# Shaping a minibinder against the ATP phosphoribosyltransferase regulatory subunit

Our target is the regulatory subunit of ATP phosphoribosyltransferase from Thermotoga, or possibly one domain of it. The site is a broad surface of strands, loops and helices, rich in aromatic rings and dotted with charges.

Target sequence: MTWDYSSTGFFKRIIQNGEFPNKNGRIRLKGAMKHEDSKENHKNVCFYTPSSPLRPGGFSTGSLAVRNRTGHVEKTWPFCLFEEVDFLDFEKVISFYRKASKVGYAPFFSPAFEKMESVSGESDFFLDRKGNLYRVRSDFTKSVLNHRKKQAFTSKMKVWYADFVYRYFGEEMVAEYQLGLENIPRESLNDTFEVLEIITESVLEMFTGPLIVEIGHTKVYEDLLRTVPKDIHEKVLNLIDTKNLAEIEFLSRMKGIDLSRIEKIIEDSIYRRSPENLEGMNLPSSVKEDLLSVSSFLQRRFPSVLVEVDLTLARTIEEYSGVIFTIYDTSASKLVAAGGEYSINGEKGVGGSIFLEGKTC

Our starting binder, with three helices and 84 residues: MNMSPRRLLNQFRAELEMFEDIVDFVIDNDLDDDFIRAIRRYFARSIEALEDLKDDIEEDPDDEDEELLEEIQELIDEFEERRS

Predicted structure:
């Protein structure tokens, strides 16, 4: 199975144009289904949690989730161009469910689309020919939070899900099958450990590995940008995301500003990725404590997994608040899971998703 | 951008086929009341979404809509059958 790497344009659109592109996804077609090409709305980009552009083992120049494109398109199917891959093993999906259920996660399912009265939030939507508005299921975290709000539910809610999400990427609709968790409200790092444990154990069952789990922390950026002039924040963030050390150094000289802390973070994300390096880093103590605790947990629980720190990791969602992670399958050079701690509309939570084979629709 | 209702129907059909395999496996191995309730909620909400789409098309149909409306109704019937 090969990822179709189209992420360079995807990432540049996020950074240069202020748009959040569709997530790449993969779907194994089961049965004889045909694809049909149709128009897509480039400007309605849905952003889902978790999101990460990084790939294991490769230099990240702003890499995003990569979609495999190897299939034939048939007129009668909305699903597109993916080679058949036996990625949806129902025993493994059920094993995920059983792991989640054992610790109190209840199933959450939602329809692929719903009629809306008005545009709300950052969901992908479409209009029928009369202008009636429909929301497409593009983000399970938002779906769960909307359900929680509608039910006026304020106590602990833990859910697991397994279904397609639908996003536009350019003119193509991408469908991605996700297995995931939401734990709301997040009350301590133990909730983060719980989500990480279920996701990582499941990924170990589903993918060949070896696996790399990368961890980062959103508060690194809050600290780093405090002294950077606001008019260059977006440019600096783009250069961090692409790990473009040379352009950061050039910008520092051209503007006469000190970007040495940002240069160090980029250097560390390339050359000093071991959690053992954290003690010597100039980071807020709470950030170090969180990252050390999470890396120690992962290393003890999953000794076959390489845990790495990438302080440039947390750039794709403003609502992330705390620890974030991505998981890579190095044998296939692909991102297989991502997640993190978030704060959305005042609700703190933690979640994670496993990304299965997607397709262009 | 306007997404074709036919594309959405095909996606729903594909989801139903994939979902049935998972449901059959869960039922064969162990029955879980929380799972059954979540499935029933999903089918009920999916039927509601499909009925909303059908009603919108019926308010201003064109020549090609008759076949589409039949396909929507067939899918609603499939969801109803599985909800029970």
């Amino acid at each position: 199975m090969t990822w179709d790497y189209s992420s360079t344009g995807f990432f540049k659109r996020i950074i240069q144009n202020g748009e959040f592109p569709n997530k790449n996804g993969r779907i194994r077609l089961k049965g004889a289904m045909k694809h049909e090409d149709s128009k897509e709305n480039h400007k309605n980009v849905c952003f889902y949690t978790p999101s990460s552009p990084l790939r294991p083992g490769g230099f990240s120049t702003g890499s995003l989730a990569v979609r495999n494109r190897t299939g034939h398109v048939e007129k009668t199917w909305p699903f597109c161009l993916f080679e058949e891959v036996d990625f949806l093993d129902f025993e493994k999906v059920i094993s995920f469910y059983r792991k989640a259920s054992k610790v109190g996660y209840a199933p959450f399912f939602s329809p692929a689309f719903e009629k809306m009265e008005s545009v709300s939030g950052e969901s992908d939507f479409f209009l029928d020919r009369k202008g009636n508005l429909y929301r497409v299921r593009s983000d399970f975290t938002k779906s769960v939070l909307n359900h929680r709000k509608k039910q006026a539910f304020t106590s602990k809610m833990k859910v697991w899900y397994a279904d397609f999400v639908y996003r536009y990427f350019g003119e193509e609709m991408v469908a991605e099958y996700q297995l995931g968790l939401e734990n709301i409200p997040r009350e301590s790092l133990n909730d983060t450990f719980e989500v990480l444990e279920i996701i990582t154990e499941s990924v170990l069952e589903m993918f060949t590995g070896p696996l790399i789990v990368e961890i980062g922390h959103t508060k690194v950026y809050e600290d780093l940008l405090r002294t950077v002039p606001k008019d260059i924040h977006e440019k600096v963030l783009n250069l961090i995301d692409t790990k473009n050390l040379a352009e950061i150094e050039f910008l520092s000289r051209m503007k006469g500003i000190d970007l040495s802390r940002i240069e160090k973070i980029i250097e560390d994300s390339i050359y000093r990725r071991s959690p053992e390096n954290l003690e010597g880093m100039n980071l807020p103590s709470s950030v170090k404590e969180d990252l050390l605790s999470v890396s120690s947990f992962l290393q003890r629980r999953f000794p076959s997994v390489l845990v790495e720190v990438d302080l440039t990791l947390a750039r794709t969602i403003e609502e992330y608040s705390g620890v974030i992670f991505t998981i890579y399958d190095t044998s296939a050079s692909k991102l297989v899971a991502a997640g993190g701690e978030y704060s959305i509309n005042g609700e703190k939570g933690v979640g994670g998703s496993i990304f299965l084979e997607g397709k262009t629709c | 951008m306007n997404m074709s209702p036919r594309r959405l129907l095909n996606q729903f059909r594909a989801e139903l086929e994939m979902f049935e395999d998972i449901v059959d496996f869960v039922i064969d191995n162990d029955l879980d009341d929380d799972f059954i309730r979540a499935i029933r909620r999903y089918f009920a909400r999916s039927i509601e979404a499909l009925e909303d789409l059908k009603d919108d098309i019926e308010e201003d149909p064109d020549d090609e809509d008759e076949e589409l409306l039949e396909e929507i109704q067939e899918l609603i019937d499939e969801f109803e059958e599985r909800r029970s």

Every structure and outcome here is computed, with no affinity measurement behind it. Each step changes binder residues in the template, meaning the best design so far.

## Helix 1 and the aromatic surface

We begin with R7->K + L8->I + D52->N, and the modelled interface deteriorates. In the template, binder L8 rests against target F113 and F126, binder D52 meets target K115, and binder R7 grazes target C361. The variant cannot be placed reliably. Isoleucine's branching may fit those rings poorly, but we cannot separate the three changes.

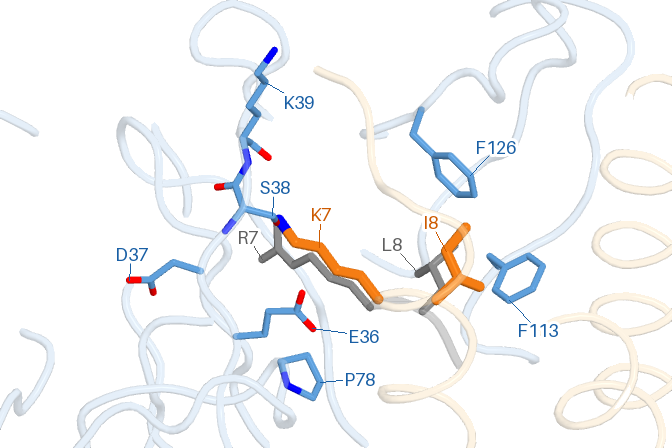
R7->K + L8->I on the template's pose near target F113 and F126, with old side chains gray, new ones orange and target residues blue. Throughout, dashed lines are the polar contacts of just the one model drawn; the text goes by what most predictions agree on, which may be fewer bonds.

Next, P5->A + I22->L brings a large predicted gain and becomes the template. Position 5 makes no lasting contact either way. Binder I22 lay against target F90, whereas leucine reaches target F109. The binder resettles, bringing its V26 and D30 onto target Y97 while its M1, M3 and D32 lose contacts. Leucine plausibly suits this hydrophobic patch better, although replacing proline may also affect the helix.

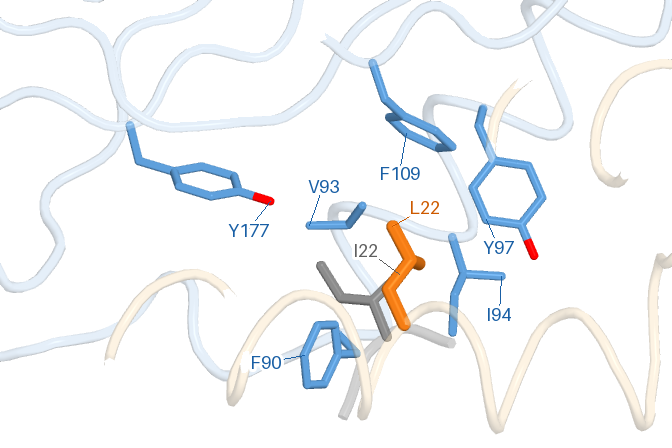
I22->L among target F90, Y97 and F109.

## Polar contacts along the strands

With E15->D + D21->F + D34->Y, we get a large predicted loss and no trustworthy placement. Binder E15 had a salt bridge to target R137 and a hydrogen bond to target Y166. Binder D21 touched target F90, and binder D34 touched target A106 and P107. The new rings may crowd these neighbors, or the shorter acid may sit badly beside target D163.

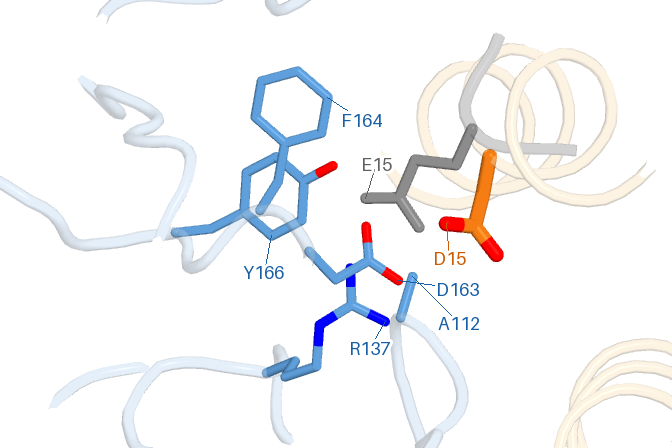
E15->D on the template's pose, near target R137, D163 and Y166.

Q11->F + Y42->W + D56->E is expected to be a much weaker binder. In the template, binder Q11 hydrogen-bonds to target Y166, binder Y42 covers target F109 and S110, and binder D56 engages target K115, N132 and Y134. Every replacement is larger, so crowding is possible, but we have no dependable structure to inspect.

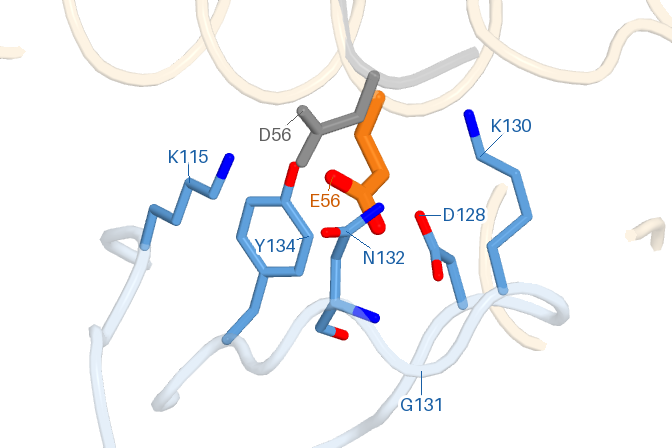
D56->E on the template's pose, near target K115, N132 and Y134.

Now take R6->Q + Q11->F: predicted binding is about the same, so we keep the template. Position 6 stays out of contact. Phenylalanine trades the hydrogen bond to target Y166 for nonpolar contact with target Y166 and M173. Its acceptance here suggests that the previous loss involves position 42 or 56.

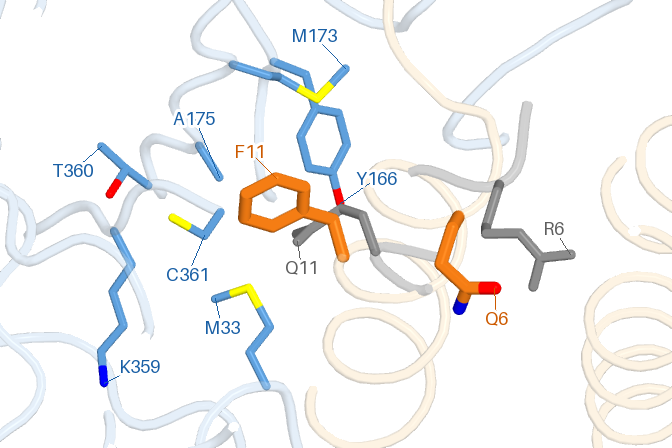
R6->Q + Q11->F, with target Y166 and M173.

E15->S + D21->A also leaves the modelled interface about level, and is set aside. Serine gives up the salt bridge but hydrogen-bonds to target R137 and D163, while alanine still touches target F90. Removing a negative charge beside target D163 may offset the lost ion pair.

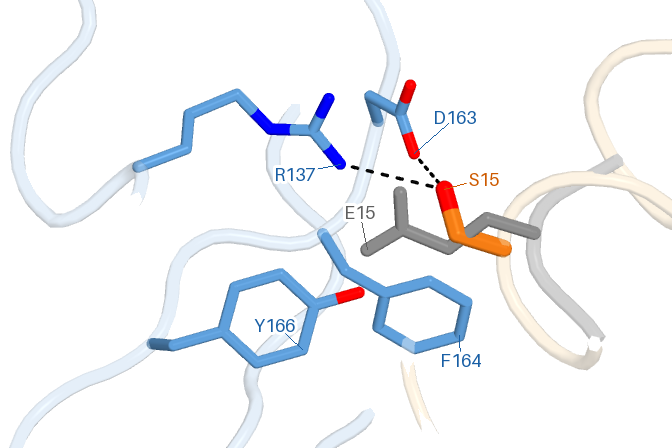
E15->S near target R137 and D163, with the old binder overlaid on the new pose.

With Q11->A + F12->Q + E15->S, the modelled interface improves, and we carry all three forward. Binder A11 stays against target Y166, now with a backbone hydrogen bond. Binder Q12 loses phenylalanine's contact with target P111, but keeps target A112 and F113 and bonds to the A112 backbone. Binder S15 again bonds to target D163. Since serine brought no gain in the previous step, the benefit may come from positions 11 and 12, or from the combination.

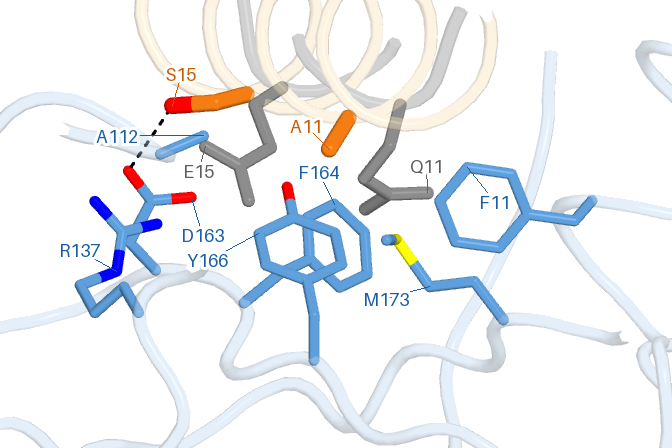
Q11->A + E15->S near target D163 and Y166, with the old binder overlaid on the new pose.

## Around the edges and along helix 2

A14->G + E17->D makes no real difference to predicted binding, and the template stands. Alanine only brushed target F164 and Y166, glycine brushes F164 alone, and position 17 has no stable partner. There seems little here to lose.

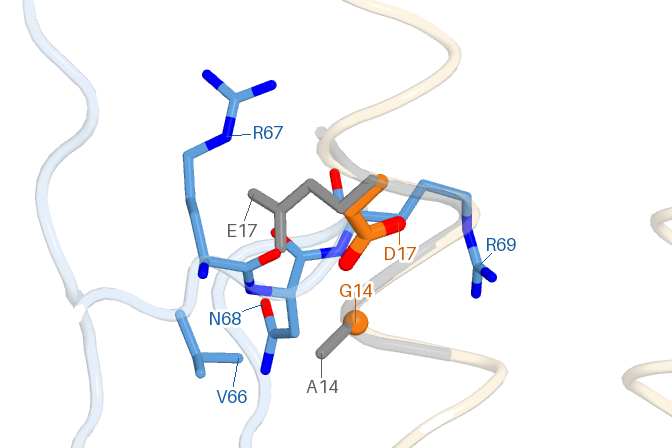
A14->G + E17->D with target V66 through R69, the old binder overlaid on the new pose.

For R7->A + A49->R + D56->T, the prediction is again level, and nothing is kept. Binder position 7 loses its hydrogen bond to the backbone of target E171. Arginine at 49 extends from target F113 to P111 and E114. Threonine gives up the salt bridge to target K115 but hydrogen-bonds to target D128, formerly a like-charged neighbor. These trades may cancel.

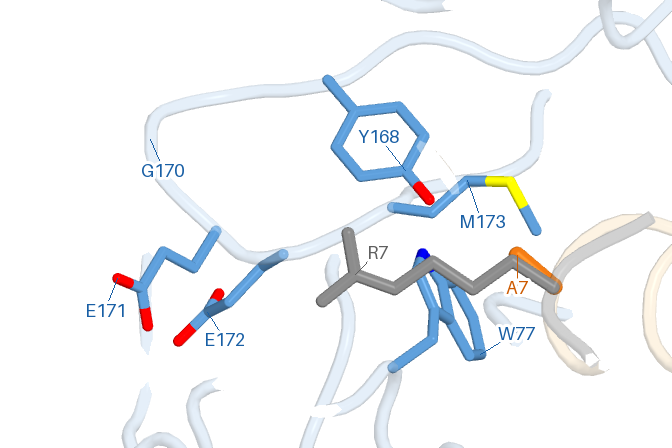
R7->A beside target Y168, E171 and M173.

M1->F + A5->V + D30->Q gives a predicted loss. Both new hydrophobic residues reach target F126. However, binder D30 had a hydrogen bond to target Y97 and a salt bridge to target R98, and glutamine holds neither. Binder L22 and V26 also leave target Y97. Losing this anchor probably outweighs the added contacts.

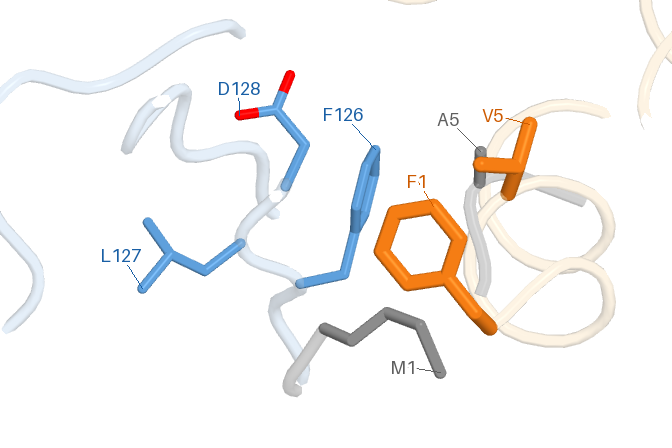
M1->F + A5->V near target F126 and D128, with the old binder overlaid on the new pose.

Under L53->D + E78->D, the modelled interface deteriorates sharply, leaving no credible placement. Binder E78 had no regular target contact, whereas binder L53 nestled against target F113 and Y134. The likely cost is burying a charge among aromatic rings.

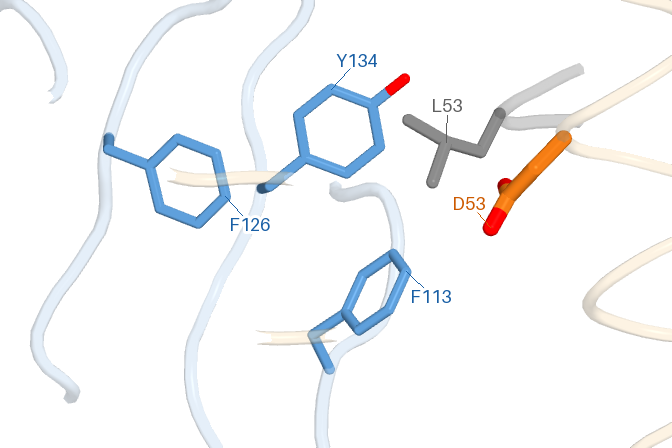
L53->D with target F113, F126 and Y134.

## The surface around target F164

R13->F + A14->L + L50->I is expected to bind about as well as the template, which we retain. Leucine at 14 turns a glancing contact into packing against target F47, F82 and F164. Position 13, previously free, skims target L29, and position 50 stays on target F113. The contacts do not explain why the extra packing earns nothing.

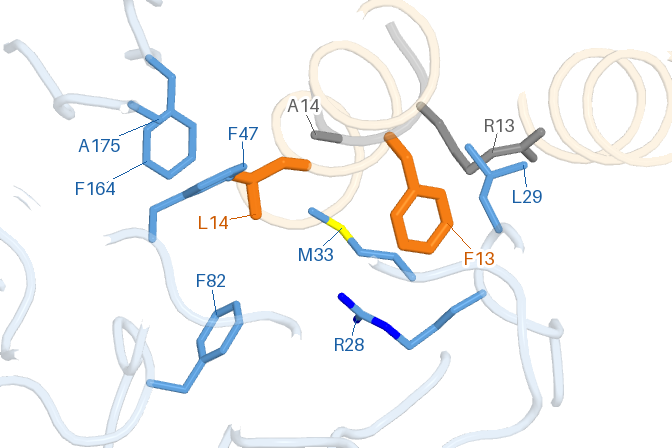
R13->F + A14->L near target L29, F47, F82 and F164.

A14->N + D62->R yields a predicted gain, and we adopt both changes. Where alanine hardly reached, asparagine lies against target F164 and hydrogen-bonds to target Y166 and K359. Binder R62 touches target R129, replacing a salt bridge with a like-charge pairing. The binder also moves, and its N-terminus gains hydrogen bonds to the backbone of target S123, F125 and L127. The new hydrogen bonds seem the likelier source of the gain, though neither change is tested alone.

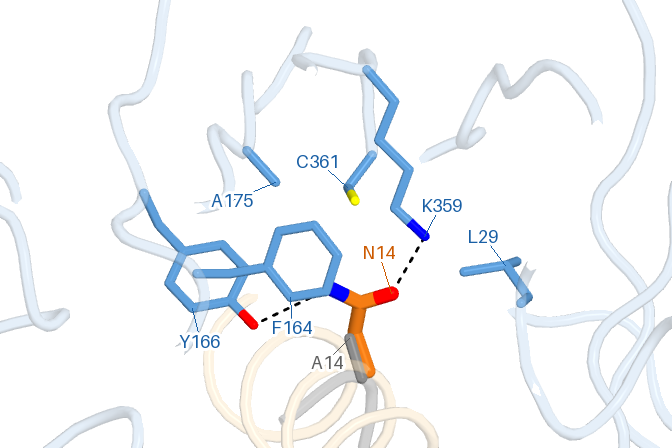
A14->N near target F164, Y166 and K359, with the old binder overlaid on the new pose.

## The whole interface

Our best design carries P5->A + Q11->A + F12->Q + A14->N + E15->S + I22->L + D62->R, and is expected to be a much stronger binder than the start.

Its sequence: MNMSARRLLNAQRNSLEMFEDLVDFVIDNDLDDDFIRAIRRYFARSIEALEDLKDDIEEDPRDEDEELLEEIQELIDEFEERRS

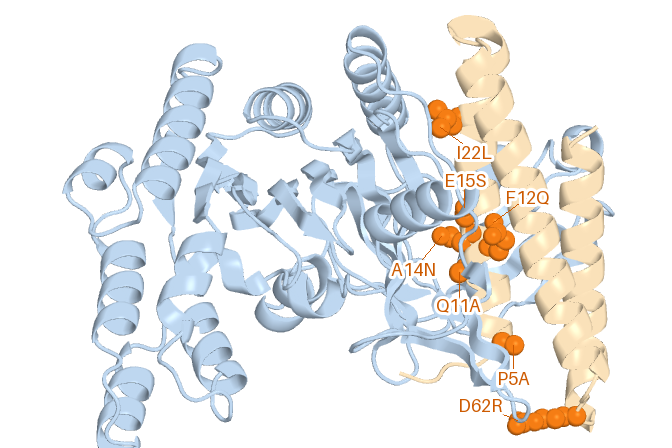
The final complex, with the target pale blue, the binder pale orange and changed side chains as orange spheres.

So what does this target want? The predictions favor hydrophobic side chains over two aromatic patches: binder L22 and F35 against target Y97 and F109, and binder L8 and L53 against target F113, F126 and Y134. Between them, they favor a small residue at binder position 11 and neutral hydrogen-bonding groups at 12, 14 and 15. At the edge, they favor aspartate at 30, facing target Y97 and R98.

Because the changes come in groups, the warnings are tentative. The predictions argue against charge at binder position 53, removing the acid at 30, and added bulk at 21 with 34, or 42 with 56. Extra hydrophobic contact does not by itself guarantee a predicted gain.